Interviewer: A lysine stands out at this site on the target, a tail protein: a positive charge on a helix beside a hydrophobic patch. Here are the sequences, numbered sequentially along each chain rather than by an antibody scheme.

Target: MLMTNKIPKDQLIAVAESFAGVSRFADACYRYYYYHDQASRDYLLSSLAVEFAEYLTKIPTKHHQPIINTALIEISYPQKNLSRSTFCAKERACCMGISRRQYYNLHAGEAIDNIIGNITGIAKVVAGKVREQLGINLKLGY

Starting nanobody: QVQLQESGGGLVQAGGSLRLSCAASGSNVRHGPMGWYRQAPGKQREFVAISAGRNKFYAGSVKGRFTISRDNAKNTVYLQMNSLEPEDTAVYYCNVEAVRREYWGQGTQVTVSA

Predicted starting complex, target first:
Amino acid sequence: MLMTNKIPKDQLIAVAESFAGVSRFADACYRYYYYHDQASRDYLLSSLAVEFAEYLTKIPTKHHQPIINTALIEISYPQKNLSRSTFCAKERACCMGISRRQYYNLHAGEAIDNIIGNITGIAKVVAGKVREQLGINLKLGY
Amino acid sequence: QVQLQESGGGLVQAGGSLRLSCAASGSNVRHGPMGWYRQAPGKQREFVAISAGRNKFYAGSVKGRFTISRDNAKNTVYLQMNSLEPEDTAVYYCNVEAVRREYWGQGTQVTVSA
Repeated sequence: MLMTNKIPKDQLIAVAESFAGVSRFADACYRYYYYHDQASRDYLLSSLAVEFAEYLTKIPTKHHQPIINTALIEISYPQKNLSRSTFCAKERACCMGISRRQYYNLHAGEAIDNIIGNITGIAKVVAGKVREQLGINLKLGY
Repeated sequence: QVQLQESGGGLVQAGGSLRLSCAASGSNVRHGPMGWYRQAPGKQREFVAISAGRNKFYAGSVKGRFTISRDNAKNTVYLQMNSLEPEDTAVYYCNVEAVRREYWGQGTQVTVSA
């Protein structure tokens, strides 16, 4: 029995924390990236300032949540051009509630890019672990 | 937009060690997730390790033997491979996620002799 190139959606919705043995944070990245799970989004909003603190160290604290929220909103939109970000600087600044000039002065674009890239990378690794576990379970007759 | 230069592969005896390096160039990858995959002859490419922020993940087959690390100032990721086994023989590929696009190096050969 061969798995398809795409795991059925309900199997991918399974909580990866318990199913594939990944952290709660990694599970939230996975469930938000692929399924826009609202509970996972809420968890990421509360955890990303700690998990990705290195991308925020030179940015005033009052902008941390706007940056995180903007990154999560952008993830929910399909990527149209693989060589650049889905949102432009004007769109990101508007989402943060600041001017485009302040967006550049804060280096907010680099922070948003790093947060999106790292969530995406974690989500893809977790998806691979889930797919591997599904293959093992099917082989063993679960 | 992103170029990856791998180095550090070679021939080593079982039980030996190697350190792979991958330097990334491009403004969008300064702090992006970086990782390693490998492909043995006749097999599918498999995940080895990834560094994403303060998070590190390993394939079960290499956990405890391999260590991923990075130097953000140089945009370089390293893979320290200890206690190498013949089953680790493969072409090792560097991977970077930038702006939700994957970039791959050309690969570096690691050969572990019995």

How do they meet?

Designer: That lysine is K124, and it pairs with E97 and E102 in the binder's CDR3 loop. CDR2 covers the target's I122 and V125 and reaches its E51. Nothing here is measured: the structures are computed, and each effect is judged by a prediction model's score for the interface.

Interviewer: What does P33A do? This CDR1 proline rests against the target's G117 and N118.

Designer: The design is superior by the score and becomes the best design so far. A33 makes a backbone hydrogen bond to target N118, although binder E102 loses its salt bridge. Alanine has the backbone NH that proline lacks, which may explain the gain.

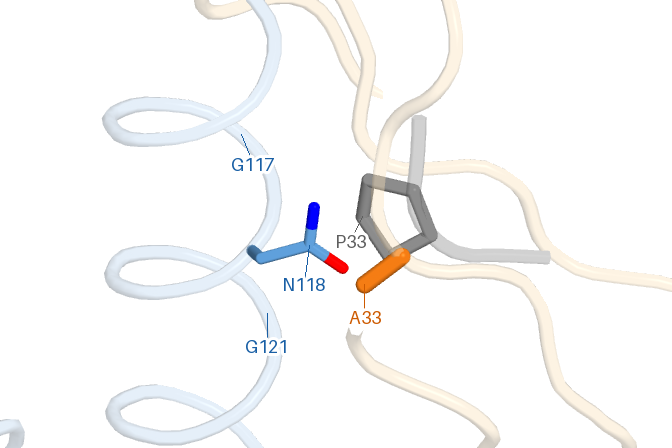
P33A near target G117, N118 and G121, with the old side chain gray, the new one orange and target residues blue. Here and below, any dashes link polar atoms that lie close in one sampled model; the text counts only contacts that most of the models share.

Interviewer: Keeping that, take A52N/G53Y/E97H/V99S. In CDR2, A52 touches target N118 and I122, and G53's backbone bonds to N118. In CDR3, E97 pairs with target K124, and V99 touches T86 and D113.

Designer: It is level by the score, so none is kept. N52 bonds to target N118, Y53 lies against E54 and Y55, and S99 bonds backbone to backbone with D113. H97 makes no salt bridge, so gains may be offsetting losses.

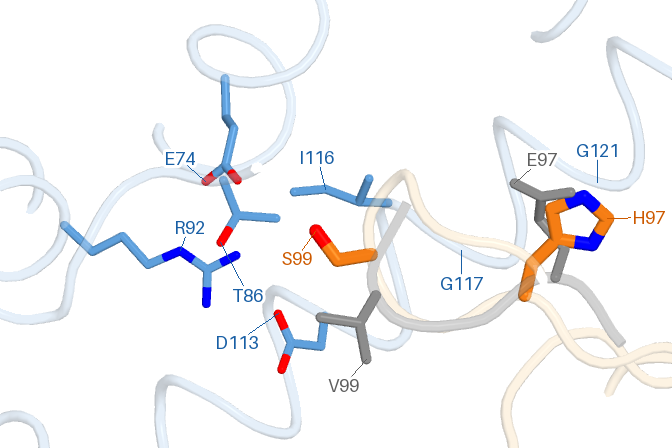
E97H and V99S among target residues including T86, D113 and G117.

Interviewer: And R30S? That CDR1 arginine only grazes target N114.

Designer: The score hardly moves, and R30 stays. Serine just brushes the target's E110 and N114.

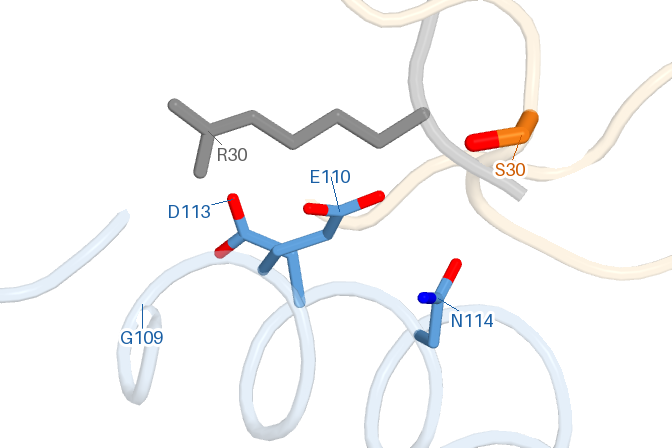
R30S near target E110, D113 and N114.

Interviewer: What about R30A, at the same lightly touching position?

Designer: Again level, and not kept. Alanine has no stable contact with the target, which suggests this side chain contributes little in this design.

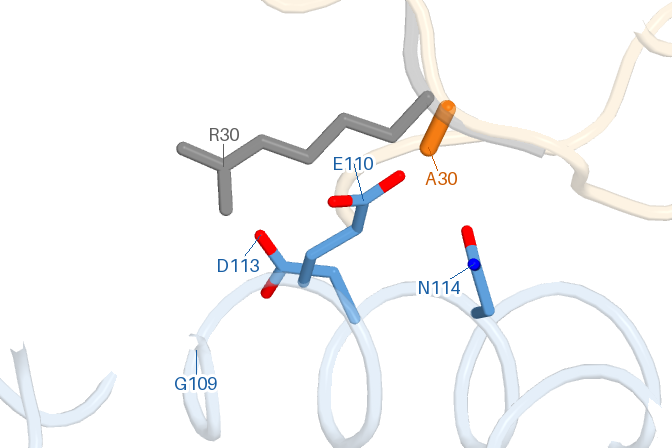
R30A near target E110, D113 and N114.

Interviewer: F57T changes a CDR2 ring lying against target A26 and I122.

Designer: That design is far inferior by the score, and F57 remains. Threonine touches target V125 and K129 instead, the nanobody shifts, and hydrogen bonds to N118, E51 and E74 disappear. The large ring probably seats the binder on the hydrophobic patch in a way that a short, polar side chain cannot.

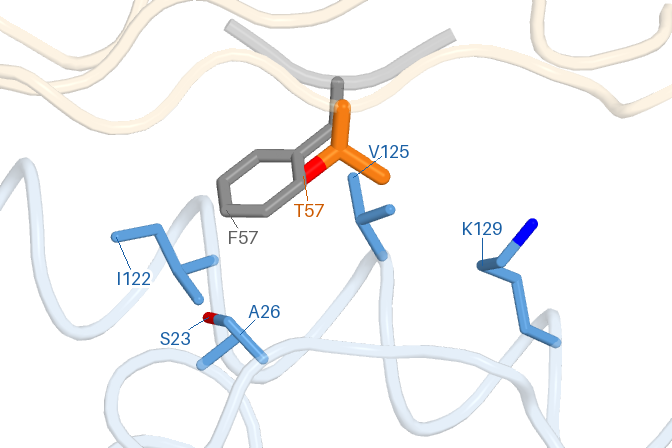
F57T with target A26, I122, V125 and K129.

Interviewer: Consider R30K/G32T/I50G/R54M. In CDR1, R30 and G32 skim target N114, and G32 also N118. In CDR2, I50 covers target G121 and V125, and R54 pairs with E51.

Designer: It is far inferior, with no reliable placement of the nanobody, so it is dropped. Losing hydrophobic cover and a salt bridge could both matter, but the four substitutions cannot be separated.

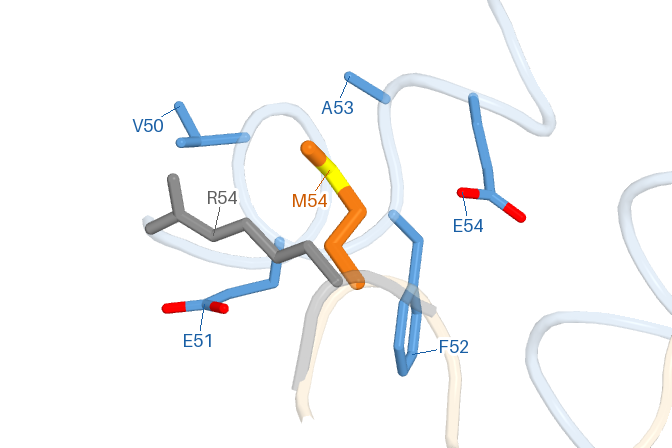
R54M, laid onto the earlier design's pose, near target E51, F52 and E54.

Interviewer: How about R30Y/G53S? R30 has its faint contact with target N114, and G53 its backbone bond to N118.

Designer: By the score it is a tie, and neither is retained. Y30 rests on target N114. S53 keeps the N118 bond, adds bonds to E54 and the E51 backbone, and touches F52 and Y55. More contacts need not mean stronger predicted binding.

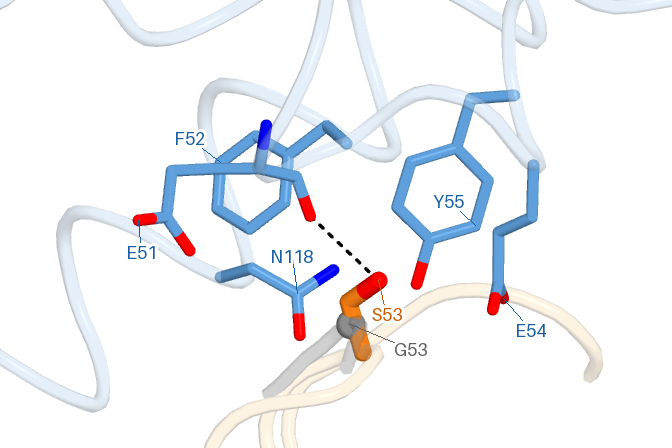
G53S with target E51, F52, E54, Y55 and N118.

Interviewer: Then A33L/R54P/N55S/R100T. A33 bonds to target N118, R54 and N55 both engage E51, and N55 touches F25. R100, in CDR3, bonds to the target backbone at E74 and Y77 and contacts Q79 and I116.

Designer: This one is far inferior by the score and is discarded. No dependable pose emerges. Several polar anchors change together, which may be the cause, but no single substitution can be blamed.

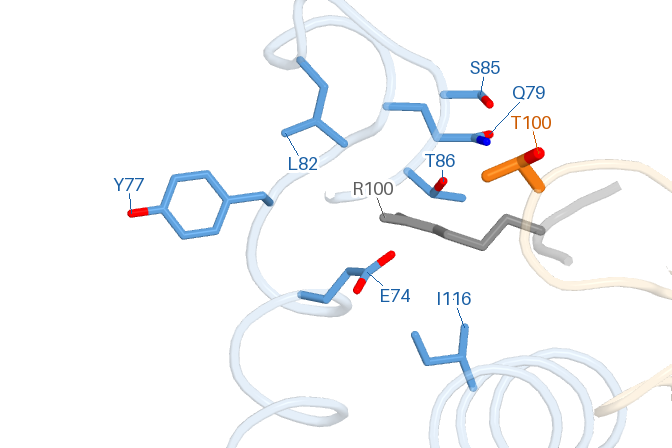
R100T, laid onto the earlier design's pose, near target E74, Y77, Q79 and I116.

Interviewer: What happens with E97R? The glutamate lies along target G117, T120 and G121 and forms a salt bridge with K124.

Designer: The result is far inferior, so E97 stays. Arginine still lies along the helix, but it puts a positive charge beside target K124. Attraction likely turns into repulsion. Since the earlier design containing histidine is level, the charge reversal may cost more than merely losing the bridge.

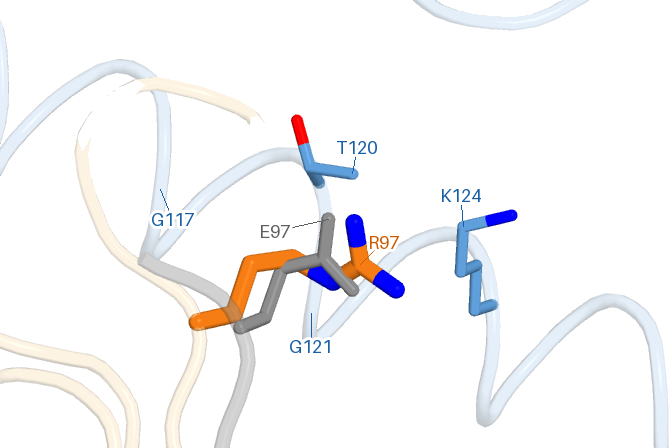
E97R with target G117, T120, G121 and K124.

Interviewer: And E97L/A98F? E97 has those same contacts, while its CDR3 neighbour A98 makes no lasting contact.

Designer: It is plainly inferior by the score, and both are set aside. Leucine keeps the packing without the salt bridge, F98 reaches target D113, and A33 loses its bond to N118. The missing charge pair is a plausible cause, though neither substitution is isolated.

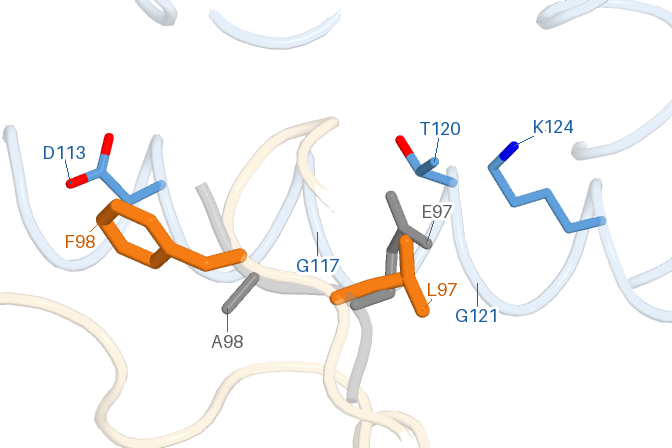
E97L and A98F with target D113, G117, T120 and K124.

Interviewer: Take H31F/N55F/A98F/V99G. H31, in CDR1, grazes target Y55, E110 and N114. N55 touches target F25 and bonds to E51, A98 has no steady partner, and V99 touches T86 and D113.

Designer: This design is superior by the score, and all four enter the best design so far. F31's backbone bonds to target Y55, F55 lies against F25 and E51, and F98 against D113 and N114. G99 bonds backbone to backbone with D113, and binder E102 regains its bridge to K124. The rings may bury more surface while glycine lets CDR3 settle closer, but the credit belongs to the group.

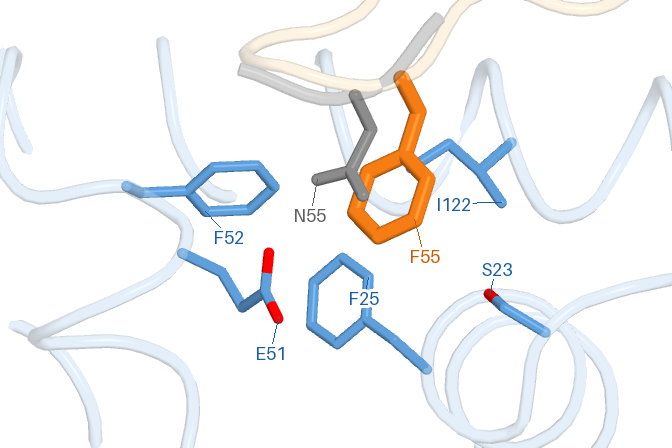
N55F with target F25, E51, F52 and I122.

Interviewer: From there, I50R/R100K? I50 covers target G121 and V125. R100 bonds to the backbone of target E74 and Y77 and touches I75 and Q79.

Designer: Superior by the score, so both are carried forward. R50 covers the same two residues, presumably with its hydrocarbon stem. K100 keeps both backbone bonds and rests against target E74, I75 and T86, while binder R30 gains a backbone bond to E110. These modest changes do not reveal which substitution helps.

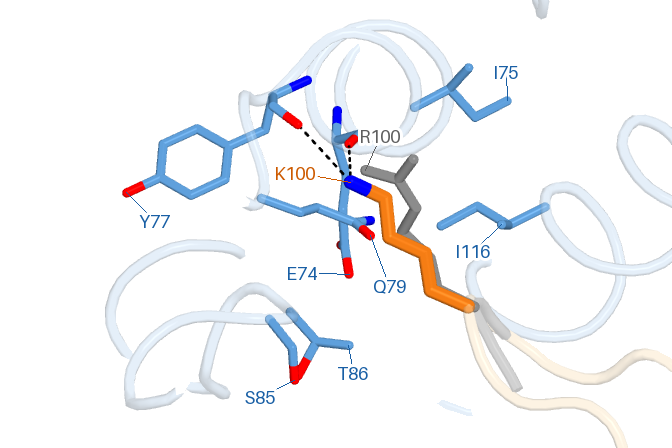
R100K with target E74, I75, Y77, Q79 and T86.

Interviewer: What of F98Y, where the ring lies on target D113 and N114?

Designer: The two designs are about equal by the score, and F98 stays. Tyrosine touches the same pair, so its hydroxyl seems to add nothing useful.

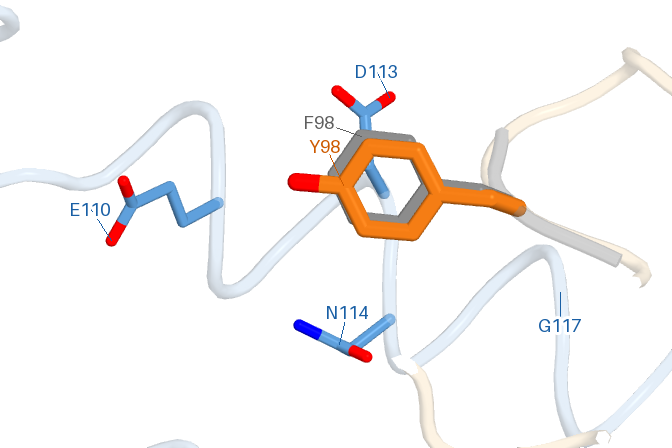
F98Y with target E110, D113, N114 and G117.

Interviewer: G53N/G99A changes two glycines, whose backbones bond to target N118 and D113 respectively.

Designer: It is far inferior by the score, and the glycines remain. Both bonds survive, N53 reaches target E51 and F52, and A99 presses on D113. However, binder R30 loses its links to target E54 and E110. The added side chains may nudge the loops, although earlier designs tolerate serine or tyrosine at 53, so size alone is an incomplete explanation.

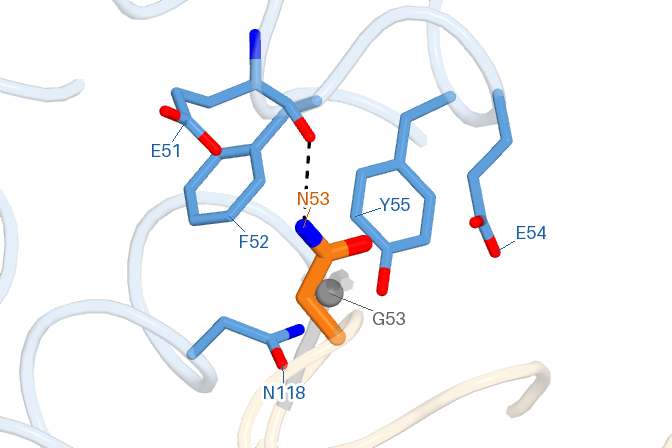
G53N with target E51, F52, E54 and N118.

Interviewer: How does F31M/R50K/A52L/G99D fare? F31 grazes target N114, R50 covers G121 and V125, A52 touches I122, and G99 bonds to D113.

Designer: Far inferior, and it is not kept. The prediction finds no convincing pose. Leucine might crowd the helix, and aspartate might repel target D113, but both are guesses.

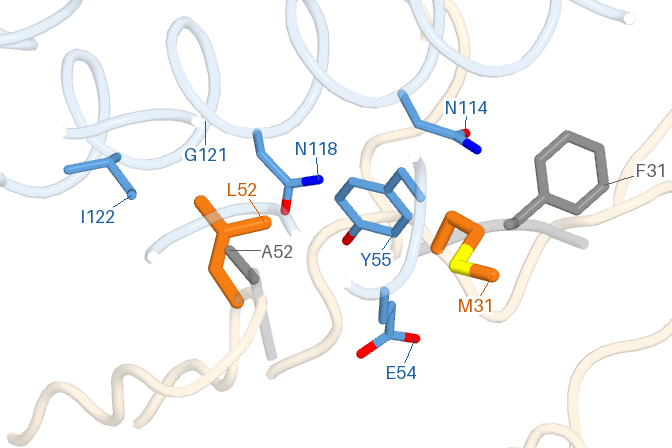
A52L and F31M with target Y55, N114, N118 and I122.

Interviewer: And G32R/A33I/Y58H/E102K? G32 and CDR2's Y58 bond through their backbones to target N114 and K129 respectively. A33 touches N118, and E102 pairs with K124.

Designer: The score marks it far inferior, so it is dropped, and its placement is uncertain. Bulk in a close-fitting CDR1 or another positive charge near target K124 could be responsible.

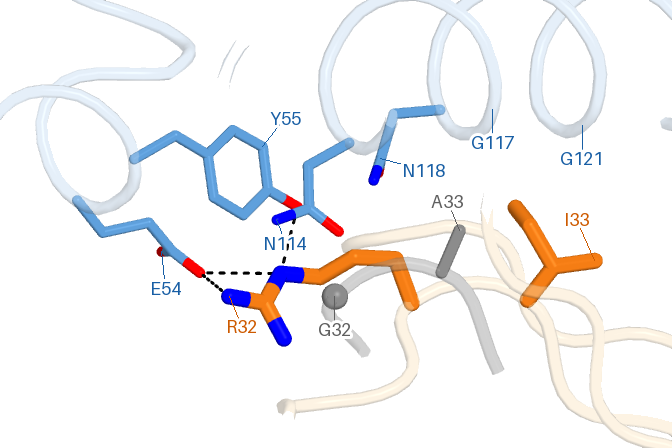
G32R and A33I with target N114, G117, N118 and G121.

Interviewer: What about G99S alone, at the backbone bond to target D113?

Designer: It is plainly inferior by the score, so G99 stays. Serine keeps that bond and adds another to D113, while binder V29 loses contact with target E110. The contacts do not clearly explain the drop. This version of the loop may need glycine's flexibility, even though serine appears in an earlier, level design.

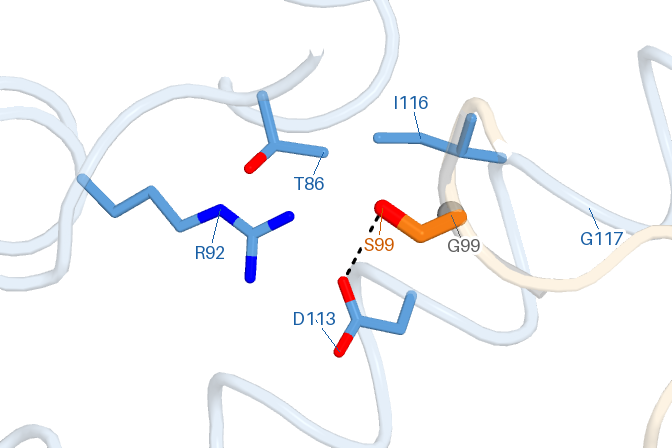
G99S with target T86, D113, I116 and G117.

Interviewer: Which design is best overall?

Designer: The one carrying H31F/P33A/I50R/N55F/A98F/V99G/R100K. It is far superior to the start by the score, with a confidently predicted interface.

Final nanobody: QVQLQESGGGLVQAGGSLRLSCAASGSNVRFGAMGWYRQAPGKQREFVARSAGRFKFYAGSVKGRFTISRDNAKNTVYLQMNSLEPEDTAVYYCNVEFGKREYWGQGTQVTVSA

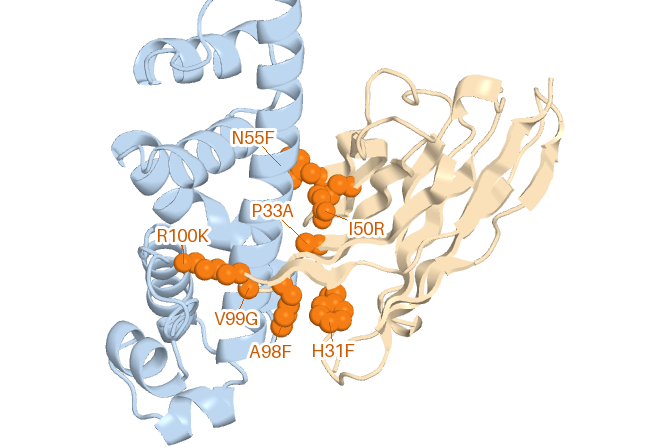
The whole final complex, with the target pale blue, the binder pale orange and side chains that differ from the start as orange spheres.

Interviewer: So what does this target want from a binder?

Designer: The predictions favor a large hydrophobic side chain at binder position 57, over the target's A26, I122 and V125, and an acid at 97 facing K124, accompanied by E102. They prefer alanine to proline at 33, beside target N118, and glycine to serine at 99, against D113.

With less direct support, they favor rings at binder positions 55 and 98, a long side chain at 50 across target G121 and V125, and a basic one at 100 reaching the backbone of E74 and Y77. Binder R54 also keeps its pairing with target E51.

They argue against shrinking F57 or putting a positive charge at 97. Bulk at 32 and 33 is suspect too, though it appears only alongside other substitutions.